Researcher: One arginine stands out at this site, on a helix of the target, a MarR family DNA-binding transcriptional regulator.

The target is: MALEIHNMAGHLIRRLNQISASVFQERMKAQGLTMTSVQFAAMNAVRAHPGMDQARLAGMIAYDRATIGGVVDRLESKGLLTRRVCEQDRRARLVSLTEAGEALLDELIPVVRSFQEDILSGLSEAERAEFLRLAAKAADGGNHLSRAPLILEKKS

The starting minibinder is: GKMTEKEKEKERKKLEKELKKLEKKFRKFQRDLMRTFRTLERLKDAGIGPELAQEQINELDYVQDAMFFQYEQKKNILEYQISKLQ

Modelled complex:
């Protein structure tokens, strides 16, 4: 017997999030690694913007600032990321991947890509593309409702 | 039935205090957790129970992730309540 909530957006999003988290954790374990999805997202952002201000990282990947502070601490302790004090502003902490971090991210990216399709395995290839388009559209349209919104800085 | 502006301000300040307390607890837990990670890494590197130490490290990464989720949920609830009071 189906419940009304089974077709509500919030419930479906929660179920998909649980599937995604489970798949990520299991695949990382299969690789002998203890990489969480937020750790992966942070490494990805830092590689794309080497030497970026740590304070801006949270908005770039849509996470809470306190959470990202803890993530950066953990990645640094793993030897995957370094911090340096900005010469122009001694309060700013600039973050970059180490050689080990670069190498690990190169290894992880194809693994993460390979299981993204597993998360959506109930969908055809065409349906997965449409789902991602609509999910991104919904996330962008609702960004202002988030307590940890995505904040993208323009490059100039 | 509606709260007065004075009652709203008192409740807002109470909730803001609770939010600061939540953030302080979160930061303390993070510092303590990082200390535990460092201790386990040192044991592993020294060859003192390295397989057990690695298992505990793996578990702590998931514990940290679960705690991020709890913190964000509690924070969201408090921030929502504050927003209702303008």
């Amino acid at each position: 017997m189906a419940l009304e909530i089974h077709n509500m957006a919030g419930h479906l999003i929660r179920r998909l999030n649980q599937i995604s988290a489970s798949v990520f954790q299991e695949r990382m374990k299969a690789q002998g690694l203890t990489m969480t999805s937020v750790q992966f997202a942070a490494m990805n952002a830092v590689r794309a913007h080497p030497g970026m201000d740590q304070a801006r990282l949270a908005g770039m990947i849509a996470y809470d600032r306190a959470t990202i502070g803890g993530v950066v601490d953990r990645l640094e302790s793993k030897g995957l990321l370094t911090r340096r004090v900005c010469e122009q502003d001694r309060r700013a902490r600039l973050v970059s991947l180490t050689e080990a971090g670069e190498a690990l991210l190169d290894e992880l990216i194809p693994v993460v890509r390979s299981f993204q399709e597993d998360i959506l395995s109930g969908l055809s290839e065409a349906e997965r593309a449409e789902f991602l388009r609509l999910a991104a559209k919904a996330a962008d349209g609702g960004n202002h409702l988030s307590r940890a919104p995505l904040i993208l800085e323009k490059k100039s | 039935g509606k709260m007065t502006e004075k009652e709203k301000e008192k409740e807002r300040k109470k909730l803001e205090k609770e939010l600061k307390k939540l953030e302080k607890k979160f930061r303390k837990f993070q510092r303590d957790l990082m200390r535990t990670f460092r201790t386990l890494e040192r044991l592993k590197d020294a060859g003192i129970g390295p397989e057990l130490a690695q298992e505990q490290i793996n578990e702590l990464d998931y514990v940290q992730d679960a705690m991020f989720f709890q913190y964000e949920q509690k924070k969201n609830i408090l921030e929502y309540q504050i927003s209702k009071l303008q």

What surrounds that arginine?

Modeller: Target Arg74 meets Met34, Phe37 and Glu41 from the binder's first helix and Asp61 from its second. These structures are computed, as are the outcomes drawn from their interfaces; nothing is measured. Each variant is compared with the template, the best design so far.

Researcher: Take p.Phe68Leu with p.Glu79Phe, both in the second helix. Phe68 lies against target Thr67, Gly70 and Val71, while Glu79 grazes target Arg147.

Modeller: This is expected to be a much weaker binder. No reliable complex emerges, so neither the smaller hydrophobe nor the lost acid can be singled out.

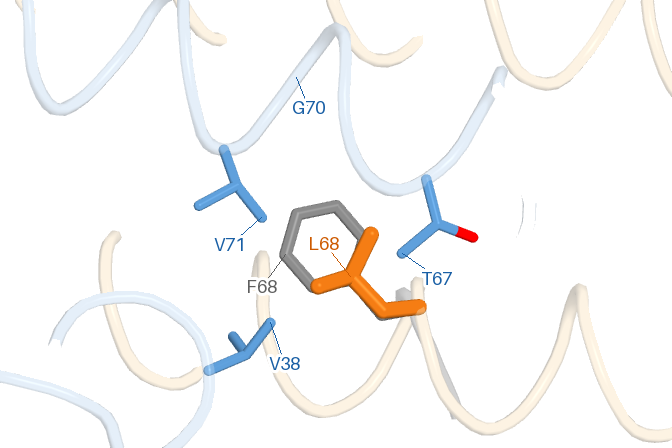
The edit p.Phe68Leu near target Thr67, Gly70 and Val71, with the old side chain gray, the new one orange and target residues blue. These views use one predicted model apiece and draw its polar contacts as dashes; the text goes by what most predictions agree on, which may be fewer bonds.

Researcher: What about p.Glu41Asn with p.Glu79Arg? Glu41 forms a salt bridge with target Arg74, and Glu79 sits at the edge of target Arg147.

Modeller: The pair is predicted to weaken binding. Asn41 finds no lasting partner, and Arg79 brings positive charge near Arg147. Lost attraction and added repulsion probably outweigh a new contact between binder Asp65 and target Thr36.

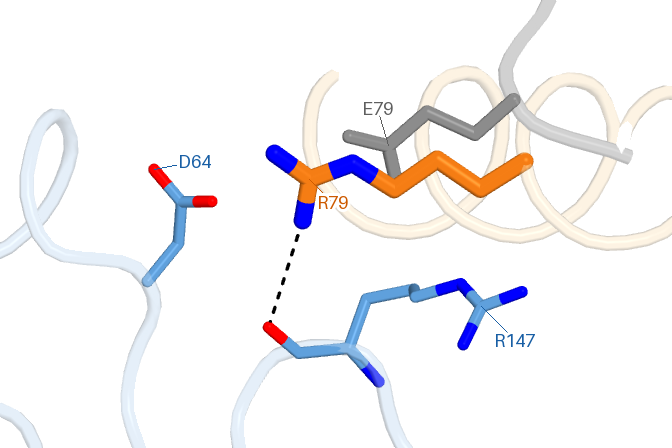
The edit p.Glu79Arg with target Asp64 and Arg147.

Researcher: Consider p.Met34Phe with p.Glu72Leu. Met34 rests on target Asp73 and Arg74; Glu72 touches target Asp64 and hydrogen-bonds to Thr67.

Modeller: The modelled interaction gets far weaker, and the binder's placement becomes uncertain. Leucine cannot make that hydrogen bond, and a rigid ring may fit less easily than methionine.

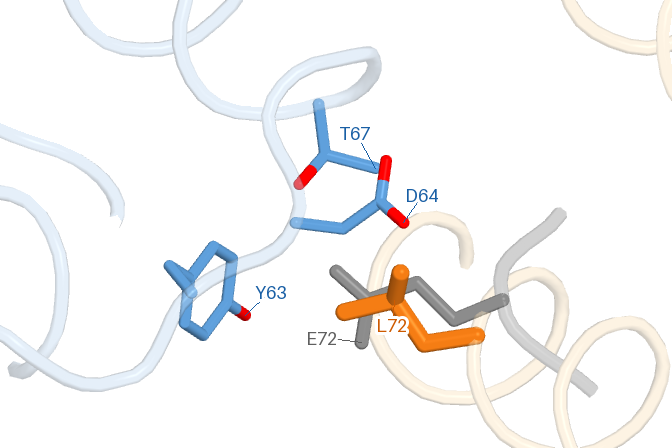
The edit p.Glu72Leu with target Tyr63, Asp64 and Thr67.

Researcher: And p.Phe26Tyr with p.Asp61Gln? Phe26, in the first helix, covers target Ala66. Asp61 hydrogen-bonds to target Thr34 and Gln39 and forms salt bridges with Arg74 and Lys78.

Modeller: They are expected to hurt badly, leaving no dependable binding geometry. Neutral glutamine cannot sustain salt bridges, a plausible cause, though the added hydroxyl at 26 could contribute.

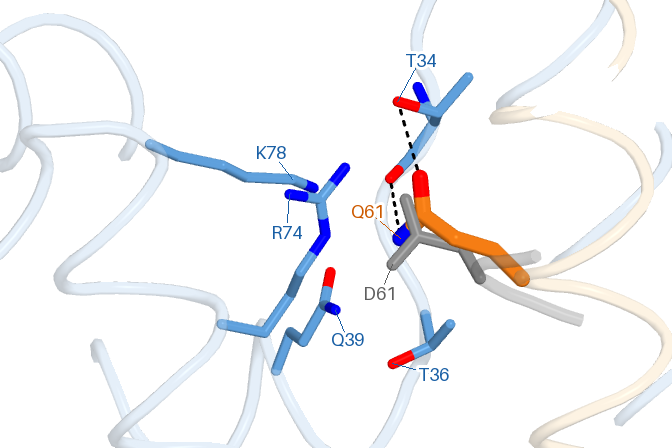
The edit p.Asp61Gln among target Thr34, Gln39, Arg74 and Lys78.

Researcher: Suppose p.Phe68Ile accompanies p.Lys75Arg. Phe68 spans target Thr67, Gly70 and Val71, and Lys75 forms a salt bridge with target Asp64.

Modeller: This is expected to be a stronger binder, and it becomes the template. Ile68 nestles against target Tyr63 and Thr67, while Arg75 keeps the salt bridge and also leans on Asp64. Binder Glu23 and Arg27 now reach target Ala66, and binder Gln30 hydrogen-bonds to its backbone. The compact isoleucine may let the helices settle closer, but the credit belongs to the pair.

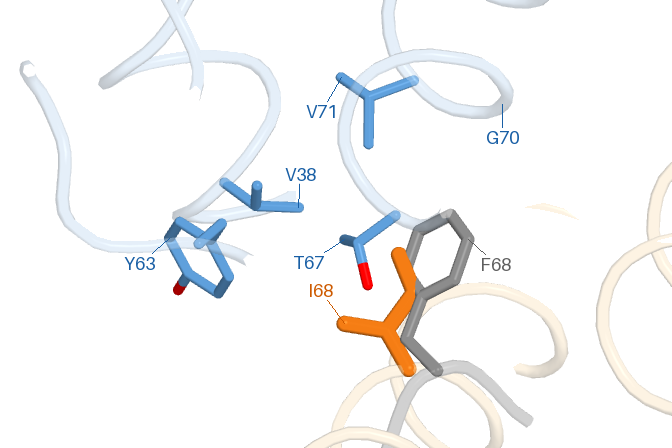
The edit p.Phe68Ile with target Tyr63, Thr67, Gly70 and Val71.

Researcher: How about p.Phe26Leu with p.Tyr80Trp? Phe26 now contacts target Ala66 and Thr67, and Tyr80 only brushes target Arg147.

Modeller: The modelled interaction gets much weaker. Both replacements keep the same partners, so their own contacts explain little. Despite gains elsewhere, binder Arg27 and Gln30 let go of Ala66, and binder Tyr71 loses a hydrogen bond to target Asp64, suggesting a shifted fit.

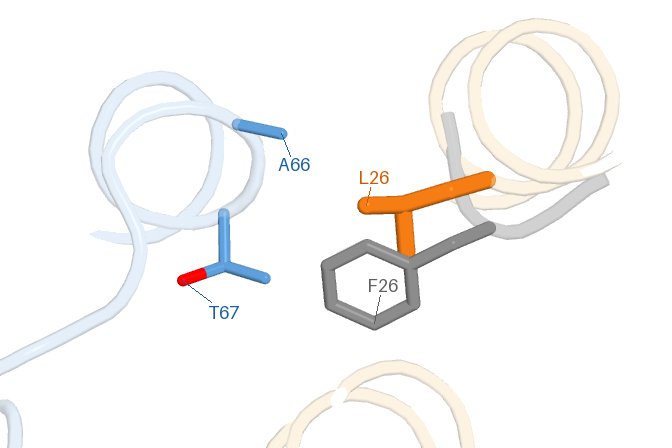
The edit p.Phe26Leu beside target Ala66 and Thr67.

Researcher: What of p.Asn58His with p.Arg75Met? Asn58 hydrogen-bonds to Thr34 in a target loop, and Arg75 pairs with target Asp64.

Modeller: Predicted binding is essentially unchanged, and the template stays. His58 touches Thr34 without the hydrogen bond, Met75 turns to target Arg147, and binder Glu72 sits near the like charge of Asp64. The salt bridge seems dispensable here, perhaps because new packing compensates.

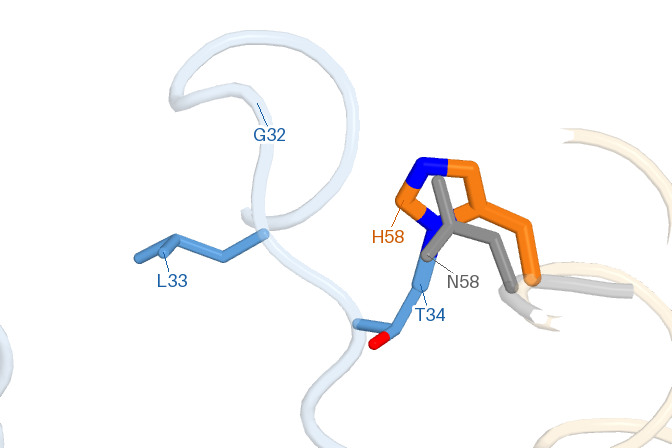
The edit p.Asn58His near target Gly32, Leu33 and Thr34.

Researcher: Then p.Phe69Leu with p.Tyr80Phe? Phe69 skims target Asn17, as Tyr80 does target Arg147.

Modeller: These are expected to hurt. Leu69 has no consistent target contact, Phe80 remains marginal, and binder Gln30 gains target Gly70. Such small changes do not account for the result.

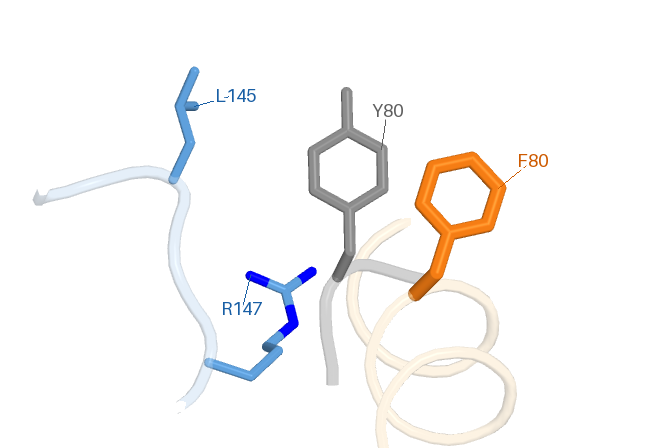
The edit p.Tyr80Phe near target Leu145 and Arg147.

Researcher: Take p.Tyr62Gln with p.Tyr71Leu. Tyr62 lies along target Gln25, Lys29 and Thr34. Tyr71 contacts target Ala66 and Asp64, hydrogen-bonding to the latter.

Modeller: They are predicted to weaken binding sharply, with no convincing docked arrangement. Losing two broad rings and that hydrogen bond probably removes support at separate parts of the site.

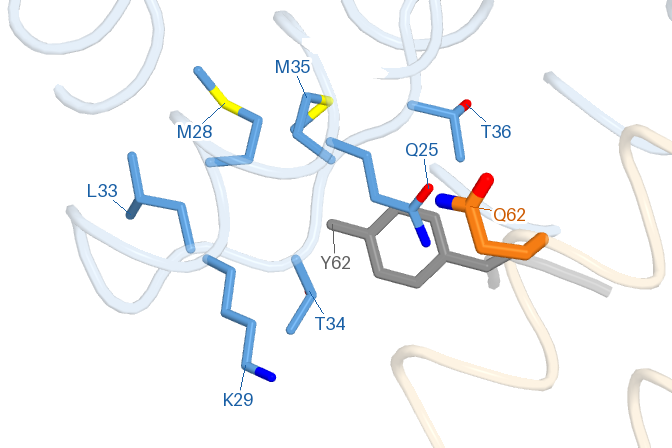
The edit p.Tyr62Gln with target Gln25, Lys29 and Thr34.

Researcher: And p.Asp61Trp with p.Gln64Val? Asp61 engages target Thr34, Gln39, Arg74 and Lys78, while binder Gln64 hydrogen-bonds to the backbone of target Gly70.

Modeller: A far weaker binder is expected, and its position is unresolved. Tryptophan puts uncharged bulk into a polar cluster, while valine cannot hydrogen-bond through its side chain and is poorly suited to helices. Either could matter.

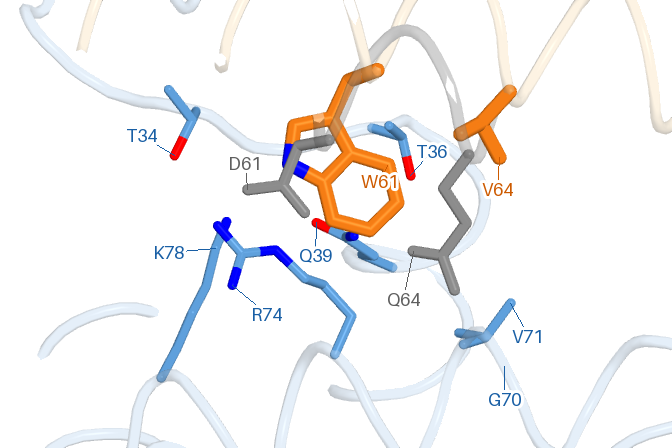
The edits p.Asp61Trp and p.Gln64Val with target Gln39, Gly70, Arg74 and Lys78.

Researcher: Consider p.Glu23Lys with p.Gln64Met. Glu23 touches target Ala66, and Gln64 has its bond to the backbone of target Gly70.

Modeller: The modelled interaction gets substantially weaker. Met64 spreads across target Gly70, Val71 and Arg74, but Lys23 has no stable partner. Binder Arg27 leaves Ala66, and binder Glu72 loses hydrogen bonds to target Thr67 and the Asp64 backbone. Those losses may outweigh the packing.

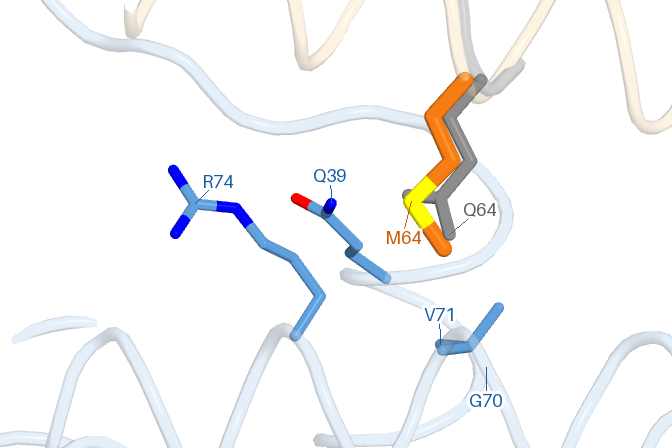
The edit p.Gln64Met with target Gly70, Val71 and Arg74.

Researcher: What happens with p.Ile68Tyr and p.Arg75His? Ile68 sits against target Tyr63 and Thr67, and Arg75 bridges to target Asp64.

Modeller: They are expected to hurt severely; no trustworthy complex forms. Histidine is shorter and mostly neutral, but since the Met75 variant tolerates losing the charge, crowding by Tyr68 is a reasonable suspect.

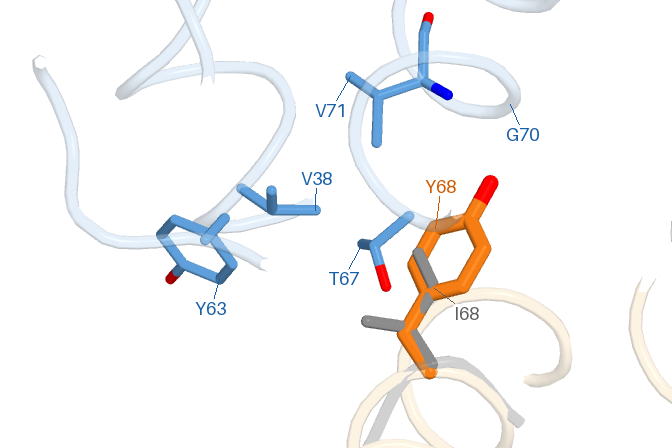
The edit p.Ile68Tyr with target Tyr63, Thr67, Gly70 and Val71.

Researcher: How about p.Asn58Asp with p.Gln64Trp? Asn58 hydrogen-bonds to target Thr34, and Gln64 to the backbone of target Gly70.

Modeller: The pair is predicted to strengthen binding and carries forward as the template. Asp58 preserves the Thr34 bond, and Trp64 covers target Gly70, Val71 and Arg74. Binder Glu41 regains its salt bridge with Arg74, while binder Glu23 slips off target Ala66. Glycine leaves room for a flat ring, which may suit tryptophan, though Asp58 could also contribute.

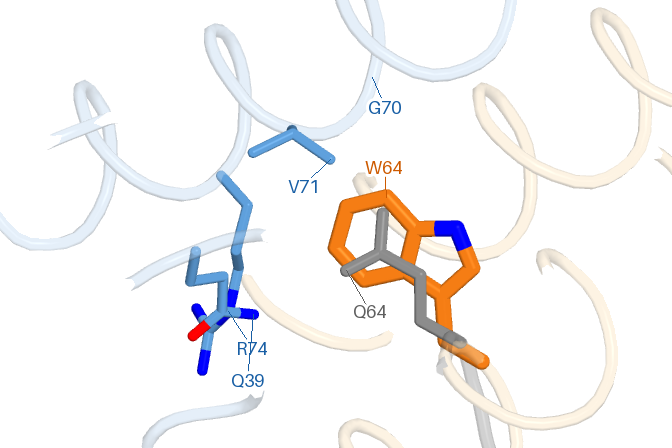
The edit p.Gln64Trp with target Gly70, Val71 and Arg74.

Researcher: Suppose p.Trp64Gln accompanies p.Glu72Asn. Trp64 covers that Gly70 patch. Glu72 contacts target Tyr63 and hydrogen-bonds to target Thr67 and the Asp64 backbone.

Modeller: This is expected to be a much weaker binder. Gln64 recovers its backbone bond but gives up the broad packing. Asn72 hardly reaches its partners, probably being too short, and binder Asn76 loses its bond to the backbone of target Arg147.

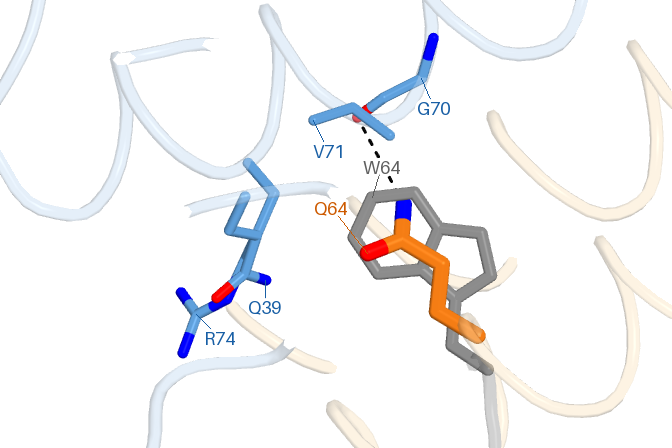
The edit p.Trp64Gln with target Gly70, Val71 and Arg74.

Researcher: And p.Glu23Gly with p.Phe37Tyr, in the first helix? Glu23 now just grazes target Ala66, and Phe37 rests on target Arg74.

Modeller: The modelled interaction gets far weaker. Gly23 makes no persistent contact, and Tyr37 stays on Arg74. Binder Asp58 and Asp61 lose their hydrogen bonds to target Thr34 and Gln39, respectively. Glycine may loosen the helix, or the hydroxyl may disturb the neighbouring polar network.

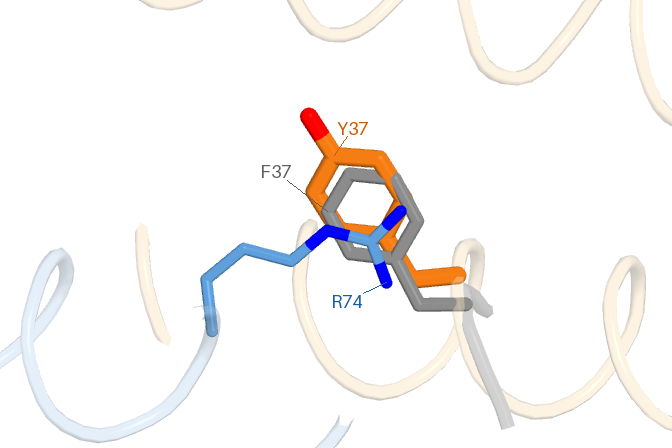
The edit p.Phe37Tyr beside target Arg74.

Researcher: What of p.Trp64Tyr with p.Glu72Met? Trp64 spans target Gly70, Val71 and Arg74, and Glu72 bonds to target Thr67 and the Asp64 backbone.

Modeller: They are predicted to weaken binding greatly. Tyr64 keeps Gly70 and Arg74 but misses Val71, and Met72 touches Asp64 without hydrogen bonds. Binder Phe26, Arg27 and Gln30 all leave target Ala66. A smaller ring and a missing polar anchor may together unseat the first helix.

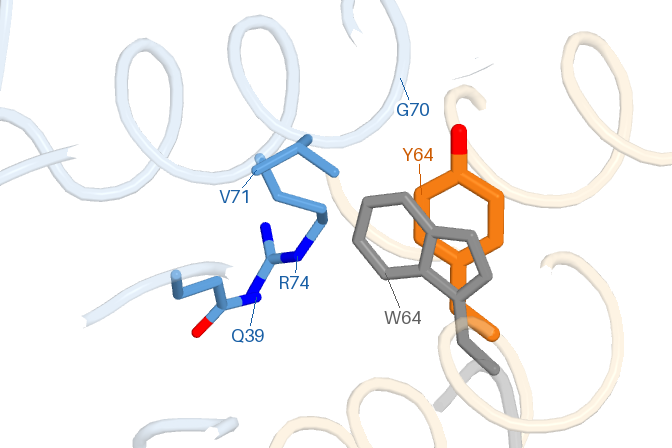
The edit p.Trp64Tyr with target Gly70, Val71 and Arg74.

Researcher: Take p.Asp61His with p.Asn76Arg. Asp61 touches target Thr34, hydrogen-bonds to Gln39 and pairs with Arg74. Asn76 bonds to the backbone of target Arg147.

Modeller: These are expected to hurt. His61 lies against target Thr34 and Thr36 without the old polar links, and Arg76 only skirts target Tyr63 and Asp64. Binder Glu79 leaves Arg147 and approaches the like charge of Asp64. Both positions probably suit short polar side chains.

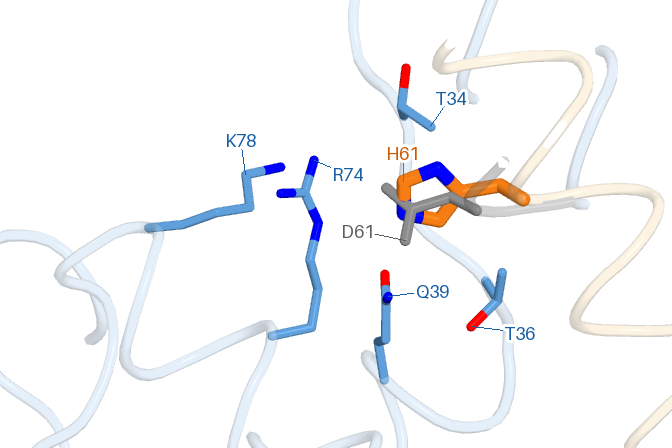
The edit p.Asp61His with target Thr34, Thr36, Gln39 and Arg74.

Researcher: Which design comes out best overall?

Modeller: The template carrying p.Asn58Asp, p.Gln64Trp, p.Phe68Ile and p.Lys75Arg. It is expected to be a much stronger binder than the starting design, and its interface is predicted with confidence.

Its sequence is: GKMTEKEKEKERKKLEKELKKLEKKFRKFQRDLMRTFRTLERLKDAGIGPELAQEQIDELDYVWDAMIFQYEQKRNILEYQISKLQ

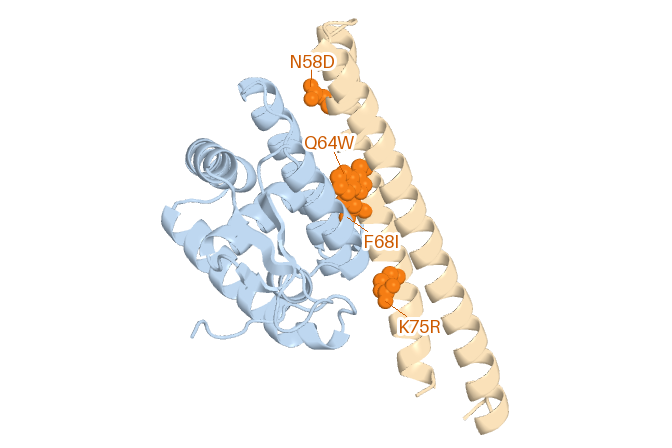
The final complex, with the target pale blue, the binder pale orange and side chains that differ from the start as orange spheres.

Researcher: What does this target want from a binder?

Modeller: Edits come in pairs, so individual preferences are inferences. The predictions favor surrounding target Arg74 with acids at binder 41 and 61 and hydrophobic side chains at 34 and 37. They favor tryptophan at binder 64 over target Gly70 and Val71, and compact isoleucine at 68 against target Tyr63 and Thr67.

They also favor keeping the binder's Phe26, Tyr62 and Tyr71 rings, Glu72 for hydrogen bonds to target Thr67 and the Asp64 backbone, and Asn76 for the backbone of target Arg147. Binder 58 and 75 look more tolerant, with aspartate and arginine in the best design.

The predictions argue against removing the acid at binder 61 or 72, placing tyrosine at 68, putting positive charge at 79 beside target Arg147, or loosening the first helix's hold on target Ala66.